Researcher: The surface this nanobody covers on its target, a bacterial Fido domain-containing protein, is a patch of helices and flanking loops.

The target sequence is: MIQFPTLEEALELHQNLIQHFGGTKGIRDPGLLESALFRPQTGYYKDLAQMAAALMESLLLNHPFVDGNKRTAFFLTDIFLRMNGWKIKIEPQVGYHFIKKNLTGAEVRLPQIDKWIRKHLRRLRSETVS

The starting nanobody is: QVQLQESGGGLVQAGSSLRLACAATGSDYRIVAMGWYRQAPGKQRGMVAIIISPSEIIYADSVKGRFTISRDNAKNTVYLQMNSLKPEDTATYYCHAGARRSSSLSVRYDLYWGQGTQVTVSS

Computed backbone of the complex, before any changes:
């Protein structure tokens, strides 16, 4: 069963990112944040990676926060994947710069995000102690 | 609970237009998205159009350019304007909503469905 982030989890993540990396606090449009959070649940997307790409695309296009939208798009997408047993295997700063350089602007596209996510998608591994 | 009531279906000739409407009722819910899905006999239910926000509207490829979805937030109502109807558009059309309880930010979004309205397009 696929797990999806709540509004509270997204807001807490954004607050933590602003505290760590800086920037202006606040939400510009809470409705656009909820739209992004719901989009993966429409039943339109075929698998977890495509759902993650939809979440990321919506956050990048909707700009729901005053600041930190690109970082939030990266980290919230990674959290969504981790809630479901996967991760984006890339240094966060490298991921942010990729988004800024290649997925920024008025024409962010789901197929390009999907391809990028699949390239870096890895299964979470339990730490083995015994 | 969110309750969805569809209207506007019927029997029409190919090339005709129809407008579907769906009103949402209920209290203590934040409706995030509304849309239309359809199911023809022997087929799985498929997305037709969904409006998630003013800038996030998704159409199935088979209806792009012919169907237009719109939403009146004041009335909690979604509309589907269906132009240039084809026999292959024949299906039961279901209203759909994504929503959460308005009292909590820690709850998940739920999926809601109407009872369906029949659209039949004859050649």
């Amino acid at each position: 069963m696929i797990q999806f982030p709540t509004l509270e989890e997204a807001l807490e993540l954004h607050q933590n990112l602003i505290q760590h990396f800086g920037g202006t606090k606040g939400i510009r449009d809470p409705g656009l944040l909820e739209s992004a959070l719901f989009r993966p649940q429409t039943g339109y997307y075929k698998d977890l990676a495509q759902m993650a790409a939809a979440l990321m695309e919506s956050l990048l296009l909707n700009h729901p926060f005053v600041d930190g939208n690109k970082r939030t798009a990266f980290f919230l997408t990674d959290i969504f994947l981790r809630m479901n047993g996967w991760k984006i295997k890339i240094e966060p700063q490298v991921g942010y710069h990729f988004i800024k350089k290649n997925l920024t602007g008025a024409e962010v596209r789901l197929p390009q995000i999907d391809k990028w996510i699949r390239k870096h998608l890895r299964r979470l591994r339990s730490e083995t102690v015994s | 609970q969110v309750q969805l009531q569809e209207s506007g279906g019927g029997l029409v000739q190919a090339g005709s237009s129809l407008r579907l409407a769906c009103a949402a009722t209920g209290s203590d819910y934040r409706i995030v998205a509304m849309g239309w899905y359809r199911q023809a006999p022997g087929k799985q239910r498929g997305m037709v159009a969904i409006i998630i926000s003013p800038s996030e509207i998704i159409y199935a490829d088979s209806v792009k350019g012919r169907f237009t979805i719109s939403r009146d937030n004041a009335k909690n109502t979604v509309y589907l304007q269906m132009n240039s109807l084809k026999p292959e558009d024949t299906a039961t059309y279901y209203c759909h909503a994504g929503a959460r309880r308005s009292s909590s930010l820690s709850v998940r979004y739920d999926l809601y469905w109407g009872q369906g309205t029949q659209v039949t397009v004859s050649s």

Modeller: With each chain numbered sequentially, not by an antibody scheme, CDR1 and CDR3 meet target E34 and F38, while CDR2 covers target S35 and R39. CDR3 also reaches the target's N-terminal stretch. All structures and binding outcomes here are computed predictions, not measurements.

Researcher: Does the CDR3 mutant R100M outperform the starting design at binding?

Modeller: No, it is predicted to underperform badly. Arginine forms a salt bridge with target E34, which neutral methionine cannot replace. That may explain the drop, though the mutant cannot be placed reliably on the target.

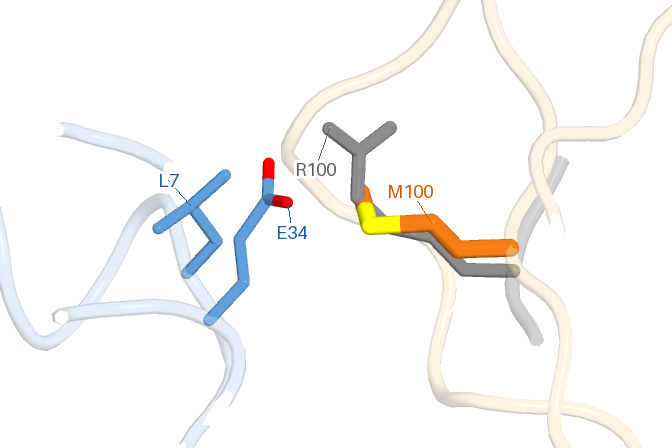
R100M near target L7 and E34, with the old side chain gray, the new one orange and target residues blue. Dashes in these pictures mark polar contacts in a single prediction; a bond that most other predictions lack is treated as absent in the text.

Researcher: Is binding lost with E56Y, in CDR2?

Modeller: Yes, predicted binding declines sharply. Glutamate makes a salt bridge with target R39 and hydrogen-bonds to target S58 and N62. Tyrosine instead hydrogen-bonds to target R39, E57 and S58, apparently a poor trade in this parent.

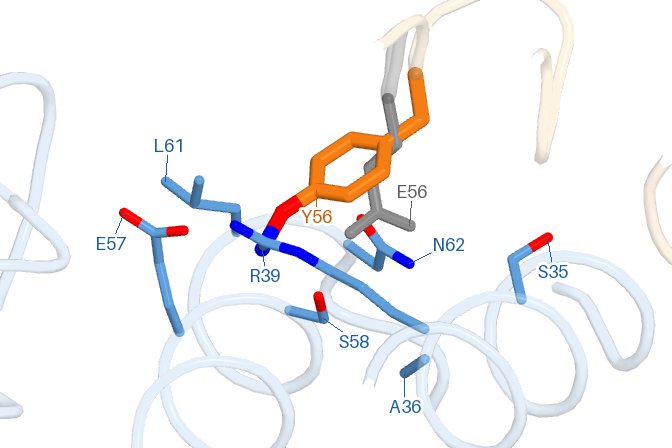
E56Y with target R39, E57, S58 and N62.

Researcher: Describe the binding consequence of the CDR3 mutations R108Y, Y109H and L111I.

Modeller: Decline, predicted to be steep. Binder position 108 loses its hydrogen bond to the target F4 backbone, 109 loses target L37 and Q41, and 111 leaves target F38. No single mutation can take the blame.

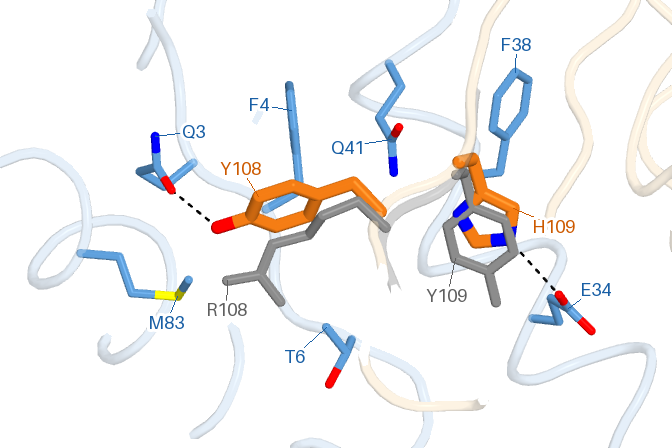
Y109H and R108Y with target F4, T6, E34 and F38.

Researcher: Would you expect L111H alone to destabilise the complex?

Modeller: No, the complex is predicted to be stabilised, and this mutant becomes the parent. Histidine keeps leucine's packing against target F38 and adds packing and a backbone hydrogen bond at target Q41, so a polar ring seems to suit this spot. Binder H96 also gains target F38, and binder R108 bonds to target Q3.

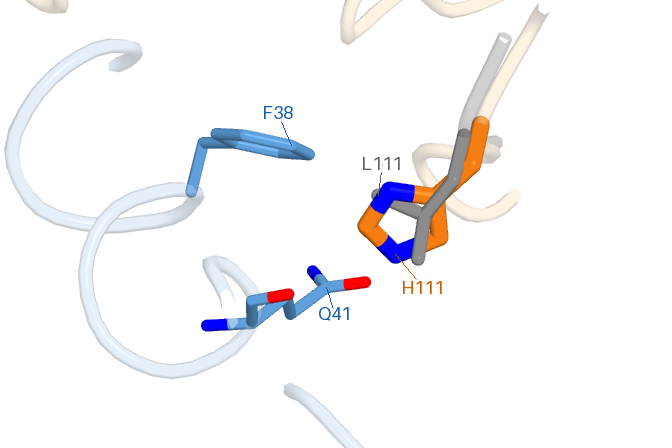
L111H with target F38 and Q41.

Researcher: Give me a call on G98A, R108L and H111L, all in CDR3: keep, cut, or indifferent?

Modeller: Cut; predicted binding worsens greatly. The leucine side chains cannot make the parent's hydrogen bonds to target Q3 and Q41, and alanine adds bulk near target F38. Without a dependable modelled pose, the cause stays open.

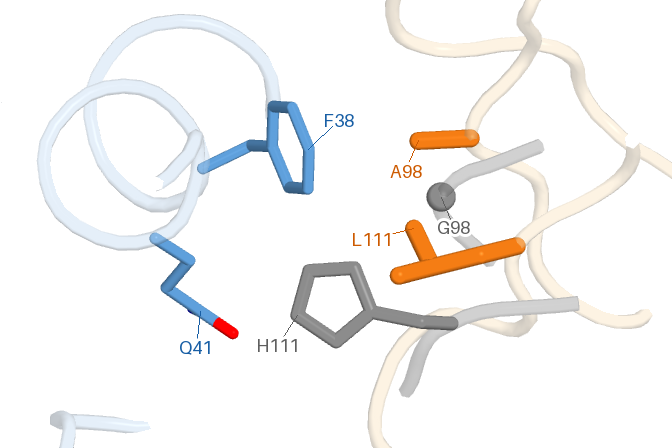
H111L and G98A with target F38 and Q41.

Researcher: Does a mutant with I52Q and S53L in CDR2, plus H111T, outperform the parent?

Modeller: No, it is predicted to underperform. Both new CDR2 residues hydrogen-bond to target S35, but isoleucine's packing against target S35 and T42 goes, and threonine only grazes target F38 and Q41. Either loss could outweigh the new bonds.

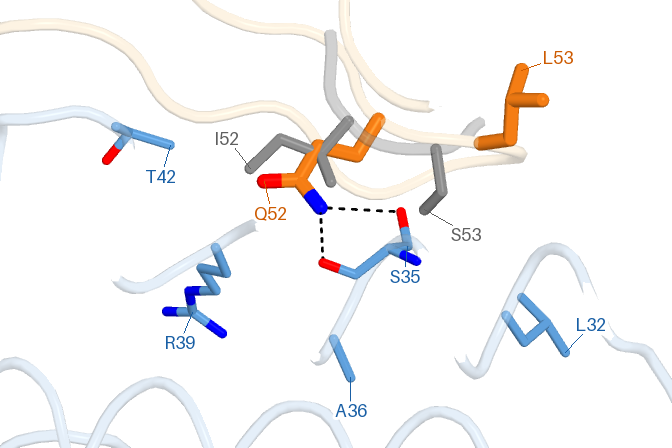
I52Q and S53L with target L32, S35, R39 and T42.

Researcher: Is binding lost with S53I?

Modeller: No, predicted binding is preserved, and the parent stays. Like serine, isoleucine only skims the helix around target S35. Binder P54 gains packing against target L32, while hydrogen bonds to target Q3, S35 and S58 disappear.

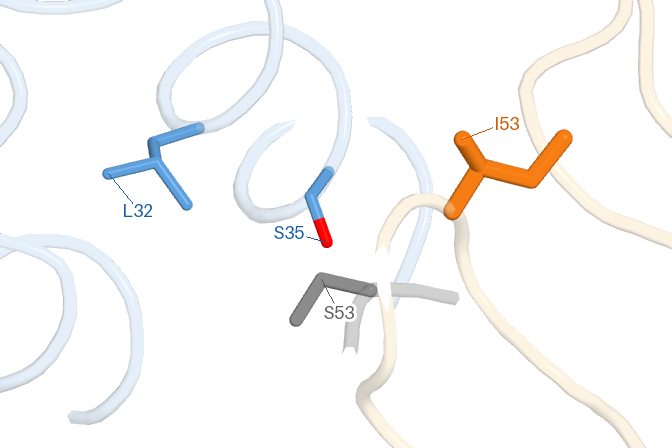
S53I with target L32 and S35.

Researcher: What is the binding consequence of H96Y, at the base of CDR3?

Modeller: Decline, in the prediction. Both rings rest against target F38, but binder I52 loses target T42 and binder Y109 loses target L37. The larger ring may nudge the interface out of place.

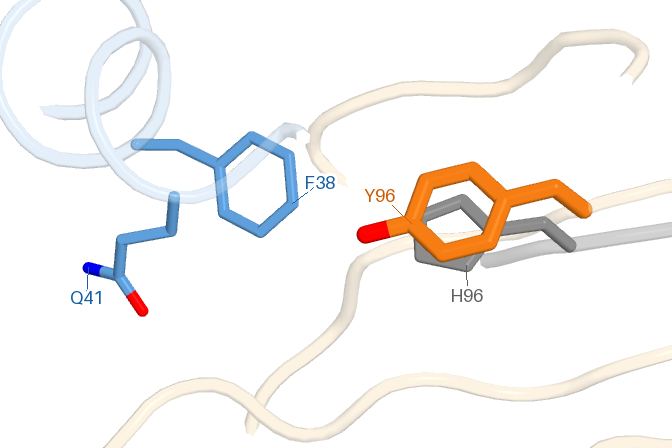
H96Y with target F38 and Q41.

Researcher: Would you expect L105I, in CDR3, to destabilise the complex?

Modeller: No, stability is expected to stay about the same, so the parent remains. Both residues lie against target L7 and E8 and share a backbone hydrogen bond with that glutamate, which needs no particular side chain.

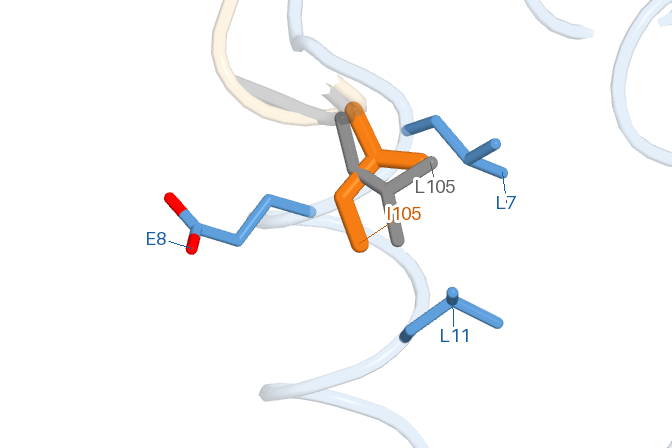
L105I with target L7, E8 and L11.

Researcher: Keep, cut, or indifferent on I52L, S53I and P54N, in CDR2?

Modeller: Keep; predicted binding improves, making this the parent. Leucine retains packing against target S35 and R39, and isoleucine meets target G31. Where proline has no lasting contact, asparagine hydrogen-bonds to target S35 through backbone and side chain, perhaps more than replacing the bond lost from binder position 52. Binder H111 also gains a bond to target Q41. The credit belongs to the combination.

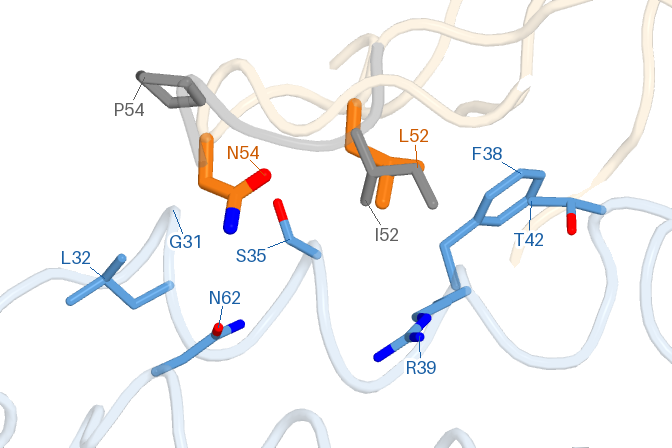
I52L and P54N with target G31, S35 and R39.

Researcher: Does the CDR3 mutant G98V outperform that parent?

Modeller: No, it is predicted to underperform by a wide margin. Valine presses against target F38, which glycine hardly reaches, but binder H96 loses that ring, and CDR3 contacts with target F4 and E8 slip. A side chain here probably crowds the loop.

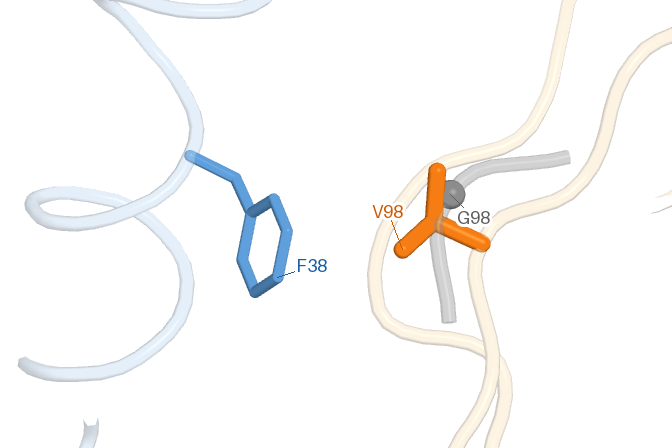
G98V with target F38.

Researcher: Is binding lost with E56W, L105S and R108N together?

Modeller: No, predicted binding is preserved, and the parent stands. Tryptophan trades the salt bridge for packing against target R39 and L61, serine makes backbone bonds with target L7 and E8, and asparagine loses the bond to target F4. So the salt bridge appears replaceable, at least in this combination.

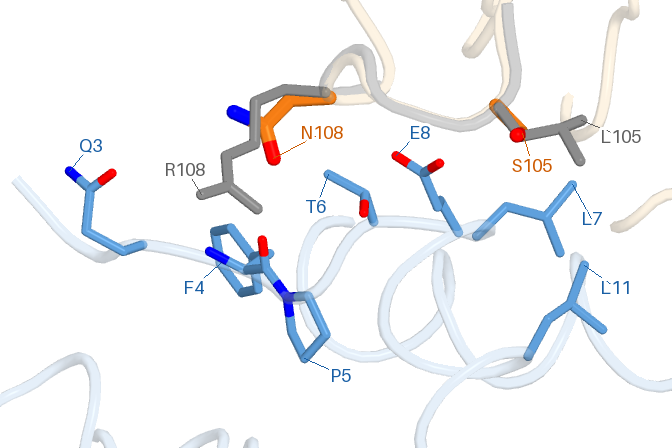
L105S and R108N with target F4, T6, L7 and E8.

Researcher: Give me a verdict on the effect of R108H on binding.

Modeller: None, to judge by the prediction, so arginine stays. Histidine keeps the hydrogen bond to the target F4 backbone and adds packing against target T6, suggesting that arginine's charge matters little.

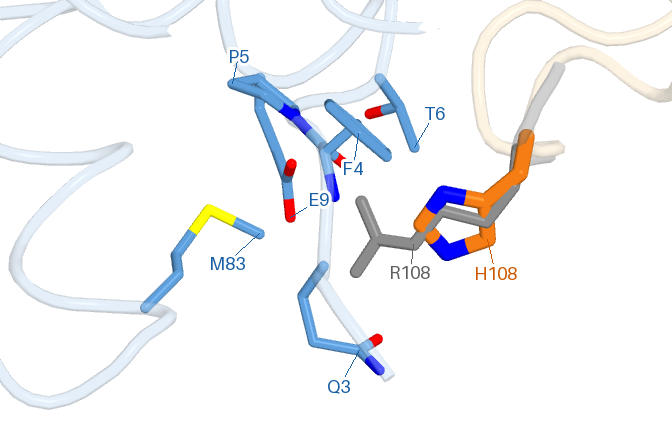
R108H with target F4 and T6.

Researcher: Would S106N, in CDR3, destabilise the complex?

Modeller: No, modelled stability is about the same, and the parent is retained. Both residues touch target E8, and asparagine adds a hydrogen bond to target T6, which may merely replace one to water.

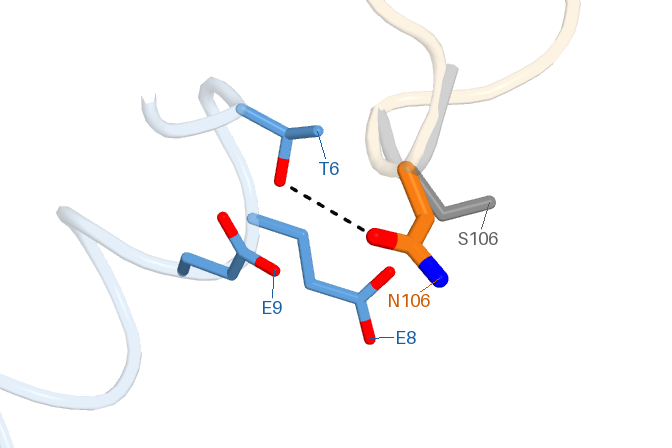
S106N with target T6, E8 and E9.

Researcher: What is your call on its neighbour, V107L?

Modeller: Indifferent; predicted binding is flat, and valine stays. Either side chain only brushes target T6, so the extra carbon probably has little to work with.

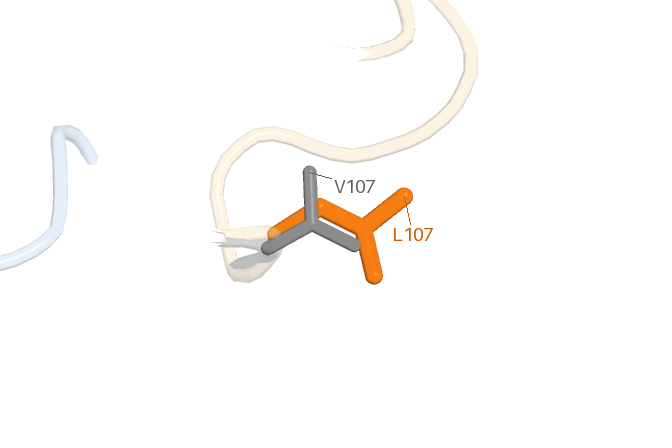
V107L, with no target residue close enough to draw.

Researcher: Does H96I outperform the parent?

Modeller: No, they are predicted to perform alike, so histidine remains. Isoleucine gives up target F38, while binder M47 and I58 gain target G43 and T42, respectively. Losing this contact seems easier to absorb than tyrosine's bulk.

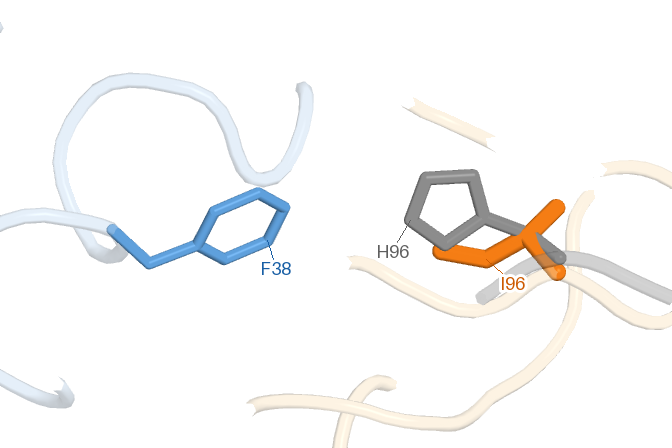
H96I with target F38.

Researcher: Is binding lost with I58F in CDR2, plus L105T and R108P?

Modeller: No, predicted binding holds, and the parent is unchanged. Phenylalanine keeps target Y44 and adds target R39, threonine preserves leucine's contacts, and proline swaps the bond to target F4 for packing against target T6. Binder D61 loses its bond to target Y44, so gains and losses may cancel.

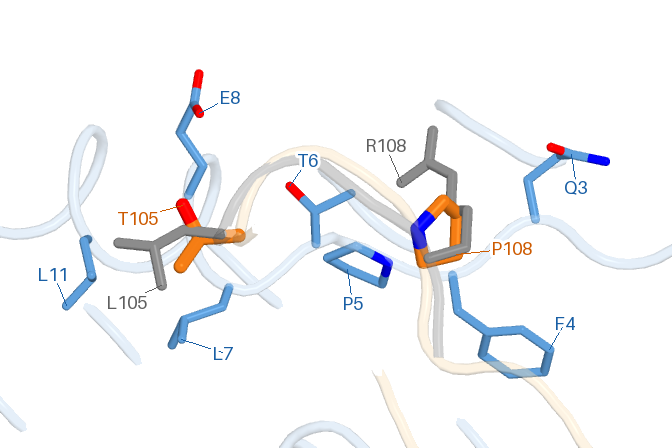
L105T and R108P with target F4, T6, L7 and E8.

Researcher: Which design is best overall?

Modeller: The one carrying I52L, S53I, P54N and L111H, predicted to bind far better than the start, with a confidently modelled interface: QVQLQESGGGLVQAGSSLRLACAATGSDYRIVAMGWYRQAPGKQRGMVAIILINSEIIYADSVKGRFTISRDNAKNTVYLQMNSLKPEDTATYYCHAGARRSSSLSVRYDHYWGQGTQVTVSS

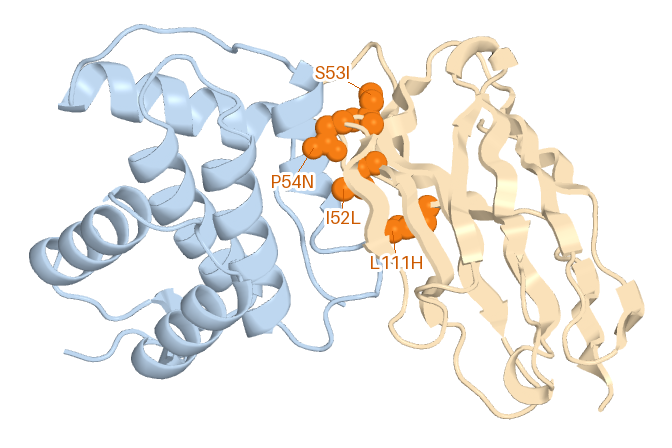
The whole final complex, target pale blue and binder pale orange, with side chains that differ from the start as orange spheres.

Researcher: What does this target want from a binder?

Modeller: The predictions favor meeting target E34 with binder arginines at 30 and 100 and tyrosine at 109. Around target F38 and Q41, they favor binder histidine at 111, which both packs and hydrogen-bonds, and glycine at 98. Along target G31 to R39, they favor hydrophobic binder L52 and I53 combined with polar N54, with binder E56 pairing with the arginine. Binder M47, I50 and I58 supply nonpolar cover for target T42 and Y44.

Binder positions 105 to 108 tolerate various side chains without predicted gain. The changes to avoid in the binder are methionine at 100, tyrosine at 56 or 96, and valine at 98; beside target F38, leaving room appears to matter more than adding contact.